Mutations in a minibinder against a DUF1330 domain-containing protein

Target, a DUF1330 domain-containing protein from Bacteroidota: MNLKIFLIIIGFINPQEQESFEHYATTMRTLYETVDAKVVDPYPIVQTIKGDEKPDFIMVVEFPNQEAFVKLFSSEAYQKIVPYREKGFKKLDVFVSKK

Starting minibinder, 89 residues: SEKEKALKAEIEKLKAQIKILENPKVSKKDLAKIFVEQMKKILGNTDGLFTEESVEEELEDEEEYEFIREAALKAARNSLKLTIEKLNQ

In silico complex, binder last:
Amino acid sequence: MNLKIFLIIIGFINPQEQESFEHYATTMRTLYETVDAKVVDPYPIVQTIKGDEKPDFIMVVEFPNQEAFVKLFSSEAYQKIVPYREKGFKKLDVFVSKK
Amino acid sequence: SEKEKALKAEIEKLKAQIKILENPKVSKKDLAKIFVEQMKKILGNTDGLFTEESVEEELEDEEEYEFIREAALKAARNSLKLTIEKLNQ
């Protein structure tokens, strides 16, 4: 399959666990590079105009194919940081798009 | 305890899955099921990315079969390691 996979990530940082968030984010930046994923720089959210939620940031990650996506998320390196994902975010919404 | 019992049950399940996956002739149906289960454990809802049915269809390609088998093995082995560590805490 030749479709690119895009993750649309909406993050709500847990301010009580800032170090966990930073460890997760820093490690993910390295992991994305190992599979040639392209990261669109995070957009910090300054204001919610409509809606009930105020995320801290939104970002997009483009994987070249499904193989790269699977390789990253099935890796030991990713699984090791899942606890930091769970602590570092009050909420983490991740959506997948293909094109 | 109930928590300890659940962790021990998960360990036995993972060991069984790994044994199945280590067979290079594991059925496409079994491989697809285990792979999707493992990815759901890591990511959450994956129905829009792949289903057992769609993965099984992709496994007709030998190269894809081996890639997915290795990914499922990695995921299961890593999960087993982490679950054992949790039990020993």
């Amino acid at each position: 399959m030749n479709l690119k996979i895009f993750l649309i990530i909406i993050g709500f940082i847990n301010p009580q666990e800032q170090e966990s968030f930073e460890h997760y984010a820093t490690t993910m930046r390295t992991l994305y590079e190992t599979v040639d994923a392209k990261v669109v720089d995070p957009y910090p959210i300054v204001q919610t105009i409509k809606g009930d939620e105020k995320p801290d940031f939104i970002m997009v990650v483009e994987f070249p194919n499904q193989e790269a996506f699977v390789k990253l998320f099935s890796s030991e390196a990713y699984q090791k940081i899942v606890p930091y994902r769970e602590k570092g975010f009050k909420k983490l919404d991740v959506f997948v798009s293909k094109k | 305890s109930e928590k300890e019992k659940a962790l021990k049950a998960e360990i036995e399940k993972l060991k069984a899955q790994i044994k199945i996956l280590e067979n290079p002739k594991v059925s496409k149906k079994d491989l697809a099921k285990i792979f999707v289960e493992q990815m759901k454990k890591i990511l959450g809802n994956t129905d829009g990315l792949f289903t057992e049915e769609s993965v099984e269809e992709e496994l007709e390609d030998e190269e894809e079969y081996e890639f997915i088998r290795e990914a499922a093995l990695k995921a299961a082995r890593n999960s087993l390691k982490l679950t054992i560590e949790k039990l020993n805490q």

The site centred on a largely helical stretch of the target, where hydrophobic F69, V70, F73 and Y78 lay among polar E67, E76 and Q79. The binder covered it with helices 2 and 4, while a loop reached target V96 and K98.

All structures and binding outcomes here were computed, not measured. Each candidate was made from the parent, the best design at that point. Residues belong to the binder unless marked as the target's.

(1) The first candidate combined F35R in helix 2 with F67L, A75E and K81E in helix 4. Both phenylalanines had touched target V70, A75 had made a backbone hydrogen bond to target Q79, and K81 a salt bridge with target E76. The variant was predicted to bind far worse. It could not be placed reliably, perhaps because charge had replaced nonpolar surface and a favorable charge was reversed.

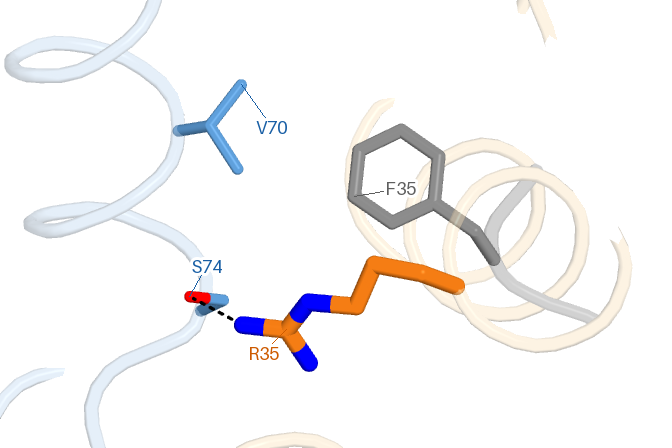
F35R beside target V70 and S74, with the old side chain gray, the new one orange and target residues blue. In every panel, a dashed line is a polar contact in that particular model; the text counts only contacts that most of the models share.

(2) A71M and L82I changed helix 4, where A71 had grazed target V70 and S74, and L82 had rested on target Q79. The predicted verdict was an equivalent binder, and the parent stayed. M71 lay against target V70 and K71, but losses elsewhere, including L49's backbone hydrogen bond to target K98, may have offset this.

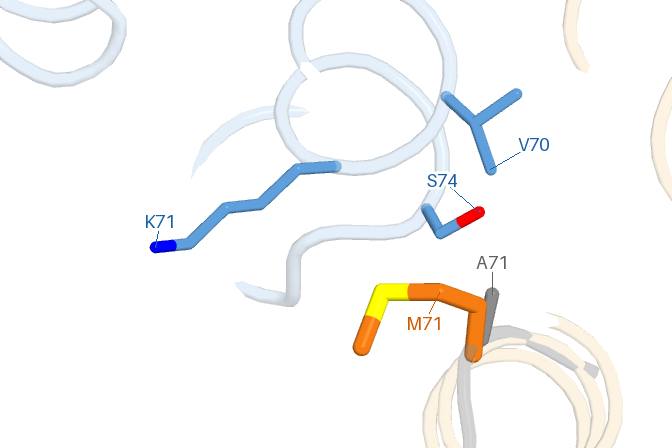
A71M with target V70, K71 and S74.

(3) F35H replaced a ring lying on target V70, and G48E a loop glycine at the edge of target K98. Under these mutations, computed affinity dropped sharply. H35 still met target V70, while E48 found no stable partner. Either the more polar ring or the loss of glycine's backbone freedom could have been responsible.

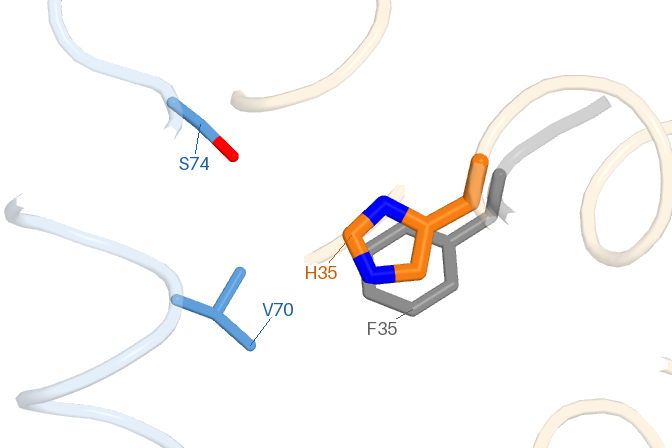
F35H near target V70 and S74.

(4) L49A shortened a loop residue seated on target F69 and V96, and N78L replaced a helix 4 amide against target E76 and Q79. With both in the binder, expected affinity fell steeply. No dependable binding mode emerged, plausibly because a hydrophobic patch lost its cover and a polar one faced leucine.

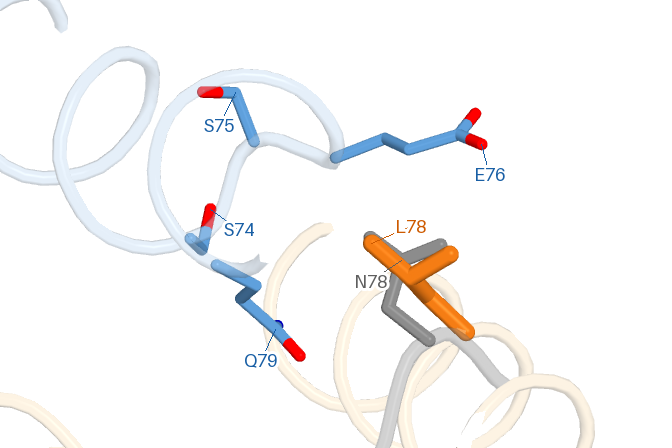
N78L with target S74, S75, E76 and Q79.

(5) F35L, L43N, E58H and F67Q came together. F35 and F67 had shared target V70, L43 in helix 2 had covered target F69 and F73, and E58 in helix 3 had skimmed target Q66. The variant bound far worse in the prediction. Its placement was uncertain; amides probably suited the hydrophobic patch poorly, though no mutation was isolated.

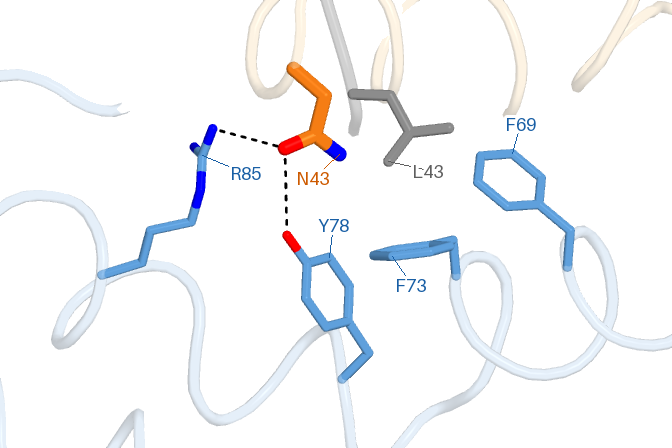
L43N with target F69, F73, Y78 and R85.

(6) A75V enlarged the helix 4 alanine that had made a backbone hydrogen bond to target Q79. The computed verdict was an improved binder, which became the parent. V75 and M39 now met target S74, F50 met target F69, and N78 hydrogen-bonded to target Q79. The benefit may have come from neighbors settling rather than from valine's bulk itself.

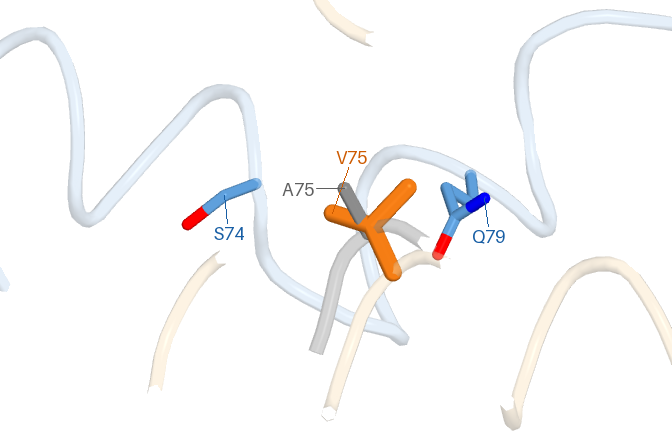
A75V beside target S74 and Q79.

(7) E58M and F67Y replaced a glutamate now hydrogen-bonded to target Q66 and a ring on target E67 and V70. Modelled affinity moved far downward. M58 lay against target Q66, Y67 shifted to target K71, and the K81 salt bridge disappeared. Displacement of the ring from target V70 may have contributed.

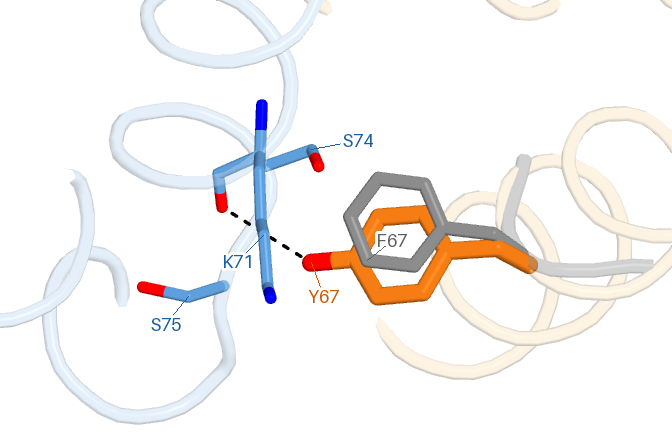
F67Y near target K71, S74 and S75, with the old binder overlaid on the new pose.

(8) G48D and L49I in the loop accompanied E64S and S79T in helix 4. G48 had brushed target K98, L49 had covered target F69 and V96, S79 had hydrogen-bonded to target Q79, and E64 had lacked a regular partner. With these mutations, predicted affinity fell. I49 and T79 preserved the old interactions, and although L82 left target Q79, the contacts offered no clear explanation.

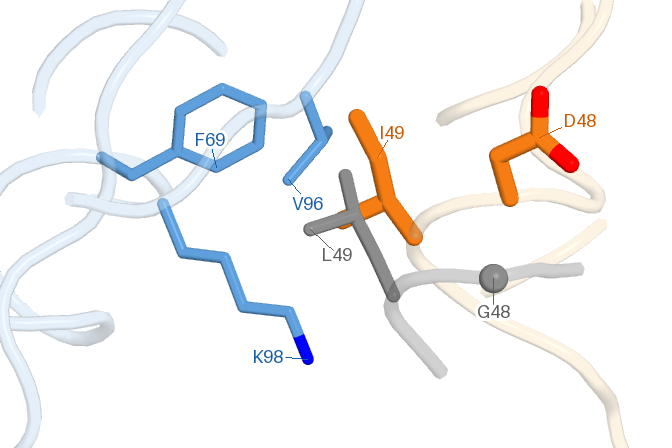
L49I and G48D with target F69, V96 and K98.

(9) N78D and K81M altered two partners of target E76; N78 had also hydrogen-bonded to target Q79. The prediction was a severely impaired binder. D78 put negative charge beside target E76, and M81 could not form the salt bridge. Repulsion had probably replaced attraction.

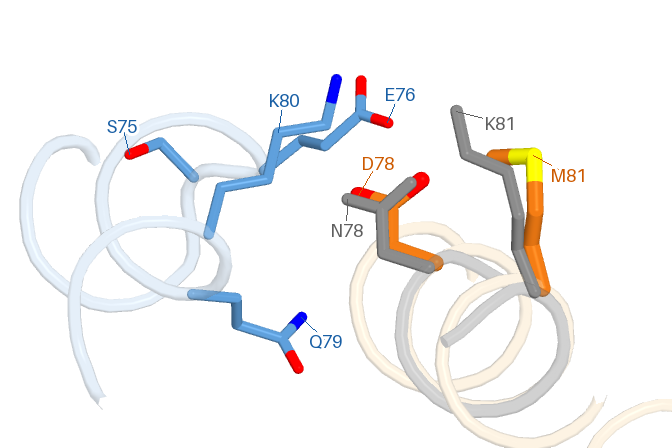
N78D and K81M with target E76, Q79 and K80.

(10) I42P changed a helix 2 residue that had touched target Y78 and Q79 and made a backbone hydrogen bond to target R85. This variant was expected to bind worse. P42 rested on target F73 and Y78 without that bond, and F50 left target F69. In this parent, proline's rigid backbone may have disturbed the fit.

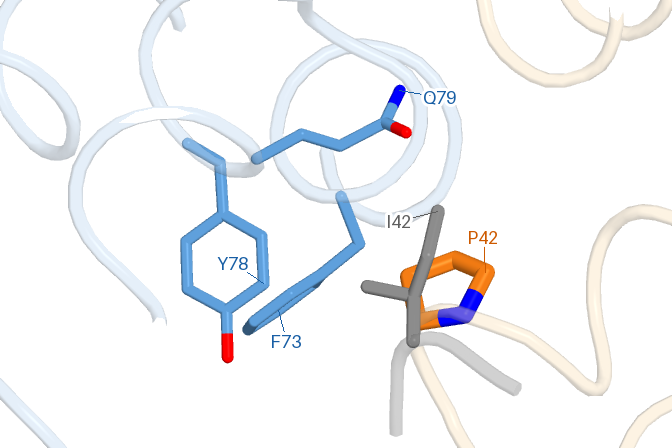
I42P with target F73, Y78 and Q79.

(11) G48M enlarged the glycine near target K98, and F67A removed the ring from target E67 and V70. Computed affinity moved steeply downward. No reliable complex was obtained. Alanine probably left target V70 poorly covered, although the loop mutation could also have mattered.

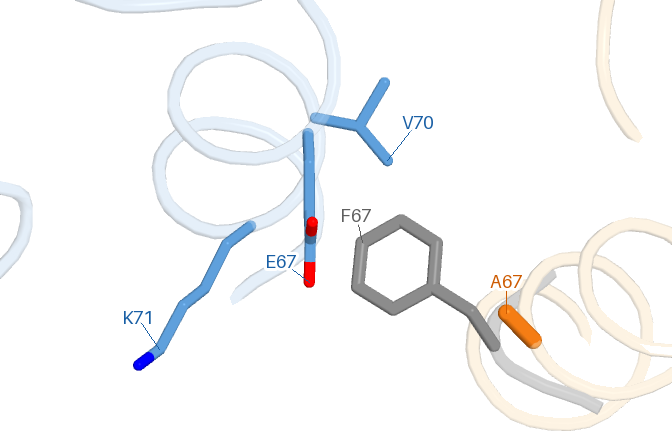
F67A beside target E67, V70 and K71.

(12) I42V and L49I altered residues on target Y78 and F69, respectively, while E58L and S79A replaced hydrogen-bond partners of target Q66 and Q79. With all four introduced, modelled affinity declined. V42 and I49 kept their hydrophobic contacts, but both side-chain hydrogen bonds and the K81 salt bridge were lost, suggesting a cost at the polar rim.

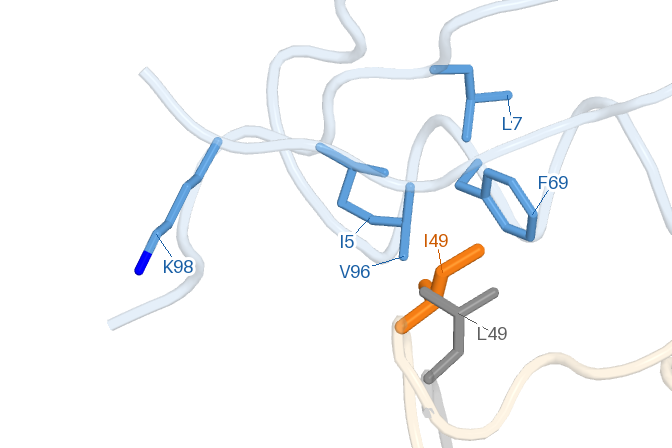
L49I with target I5, F69 and V96.

(13) L14N, in helix 1 and without a lasting target contact, joined I42P, E58M and F67Y. I42 had engaged target Y78, Q79 and R85, E58 target Q66, and F67 target E67 and V70. The variant was predicted to bind better, and all four mutations were carried forward. P42 met target F73 and Y78, M58 met target Q66, and Y67 stayed on target E67 and V70, unlike in candidate 7. Mutations that had lost in candidates 7 and 10 apparently depended on one another or on L14N, whose role the contacts did not explain.

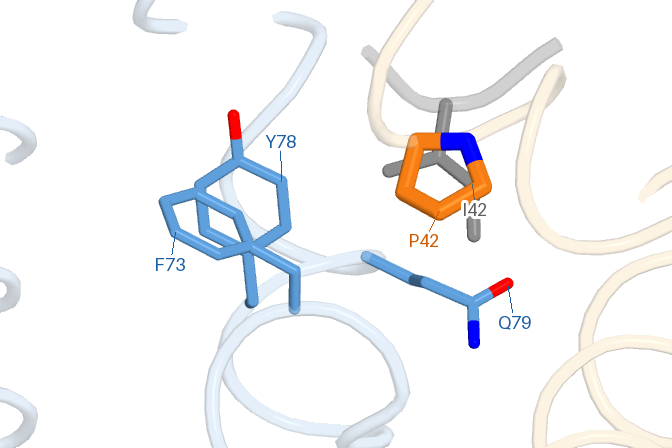
I42P alongside target F73, Y78 and Q79.

(14) K74Q and V75G changed helix 4, where K74 had just reached target S74 and Q79, and V75 had leaned on target S74. The computed result was an improved binder, adopted as the parent. Both new residues touched the target only lightly, but hydrogen bonds appeared between P42's backbone and target R85, Y67 and target Q66, and N78 and the backbone of target S74. The pair may have let the helices reseat.

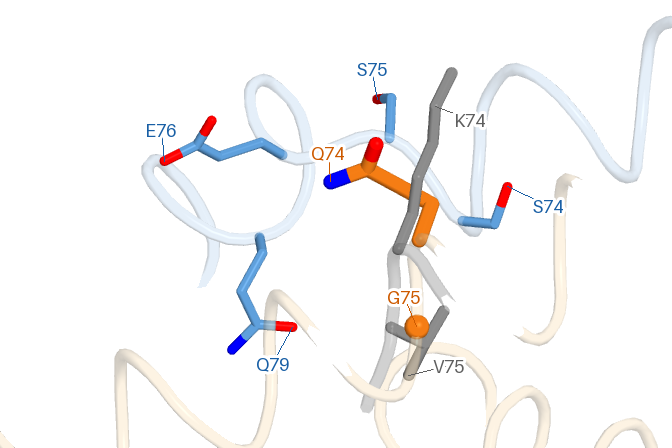
K74Q and V75G with target S74, S75, E76 and Q79.

(15) F50T replaced a loop ring spanning target Q66, F69 and V70. Under this mutation, expected affinity dropped far below the parent's. The binder had no well-defined position, probably because threonine was too small and polar to cover that surface.

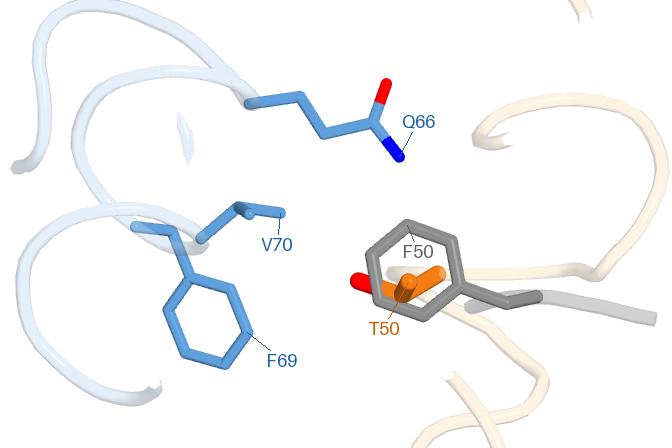
F50T with target Q66, F69 and V70.

(16) Y67H changed the residue that lay on target E67 and V70 and hydrogen-bonded to target Q66. With histidine there, predicted affinity fell greatly. H67 hydrogen-bonded to target E67, but both it and F50 lost their packing against target V70. A larger, more hydrophobic ring seemed to matter more than the new bond.

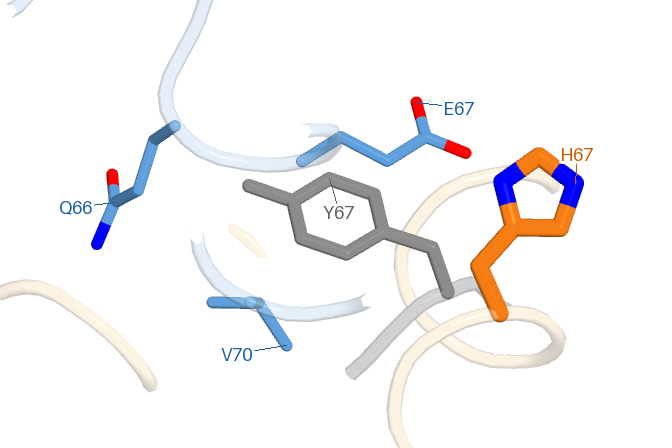
Y67H with target Q66, E67 and V70.

(17) P42I restored the original residue where proline had touched target Y78 and made a backbone hydrogen bond to target R85. The variant was modelled to bind far worse. I42 kept both interactions, but the binder shifted, and F50 and Y67 lost contacts with target Q66. Taken with candidate 10, this suggested that the preference at position 42 depended on the surrounding sequence.

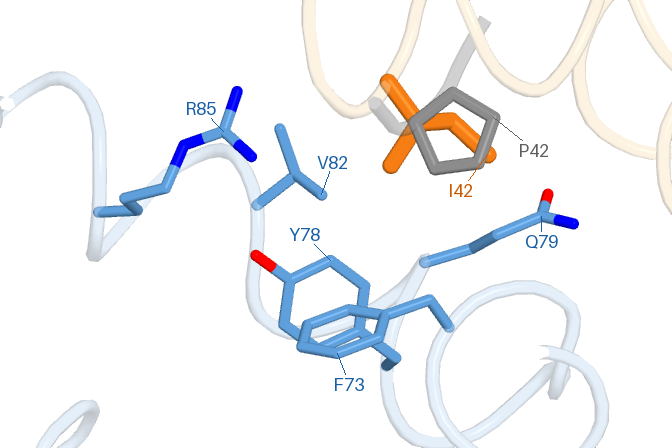
P42I with target F73, Y78, Q79 and R85.

Candidate 14 was the best overall, with a confidently modelled interface and far better predicted binding than the start. It carried L14N, I42P, E58M, F67Y, K74Q and A75G.

Final sequence: SEKEKALKAEIEKNKAQIKILENPKVSKKDLAKIFVEQMKKPLGNTDGLFTEESVEEMLEDEEEYEYIREAALQGARNSLKLTIEKLNQ

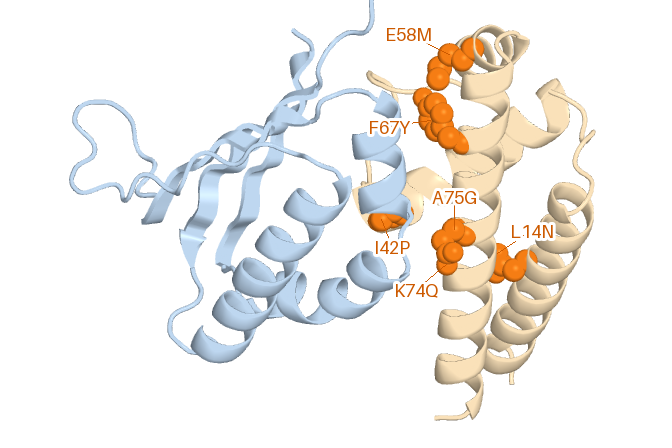
The final complex, with the target pale blue, the binder pale orange and side chains that differ from the start as orange spheres.

The predictions favored hydrophobic side chains over target F69, V70, F73, Y78 and V96, supplied by binder F35, M39, P42, L43, L49, F50 and Y67. Single mutations supported large aromatic rings at 50 and 67; evidence for F35, L43 and L49 came only from combinations. At the rim, they favored a neutral amide at 78 and a positive charge at 81, facing target E76. Proline at 42, methionine at 58 and tyrosine at 67 first helped as a group with N14, as did glycine at 75 with Q74.

The predictions disfavored small or strongly polar replacements for the central aromatics and leucines, and acidic residues near target E76. Every candidate that replaced G48 also fared worse, although each carried other mutations.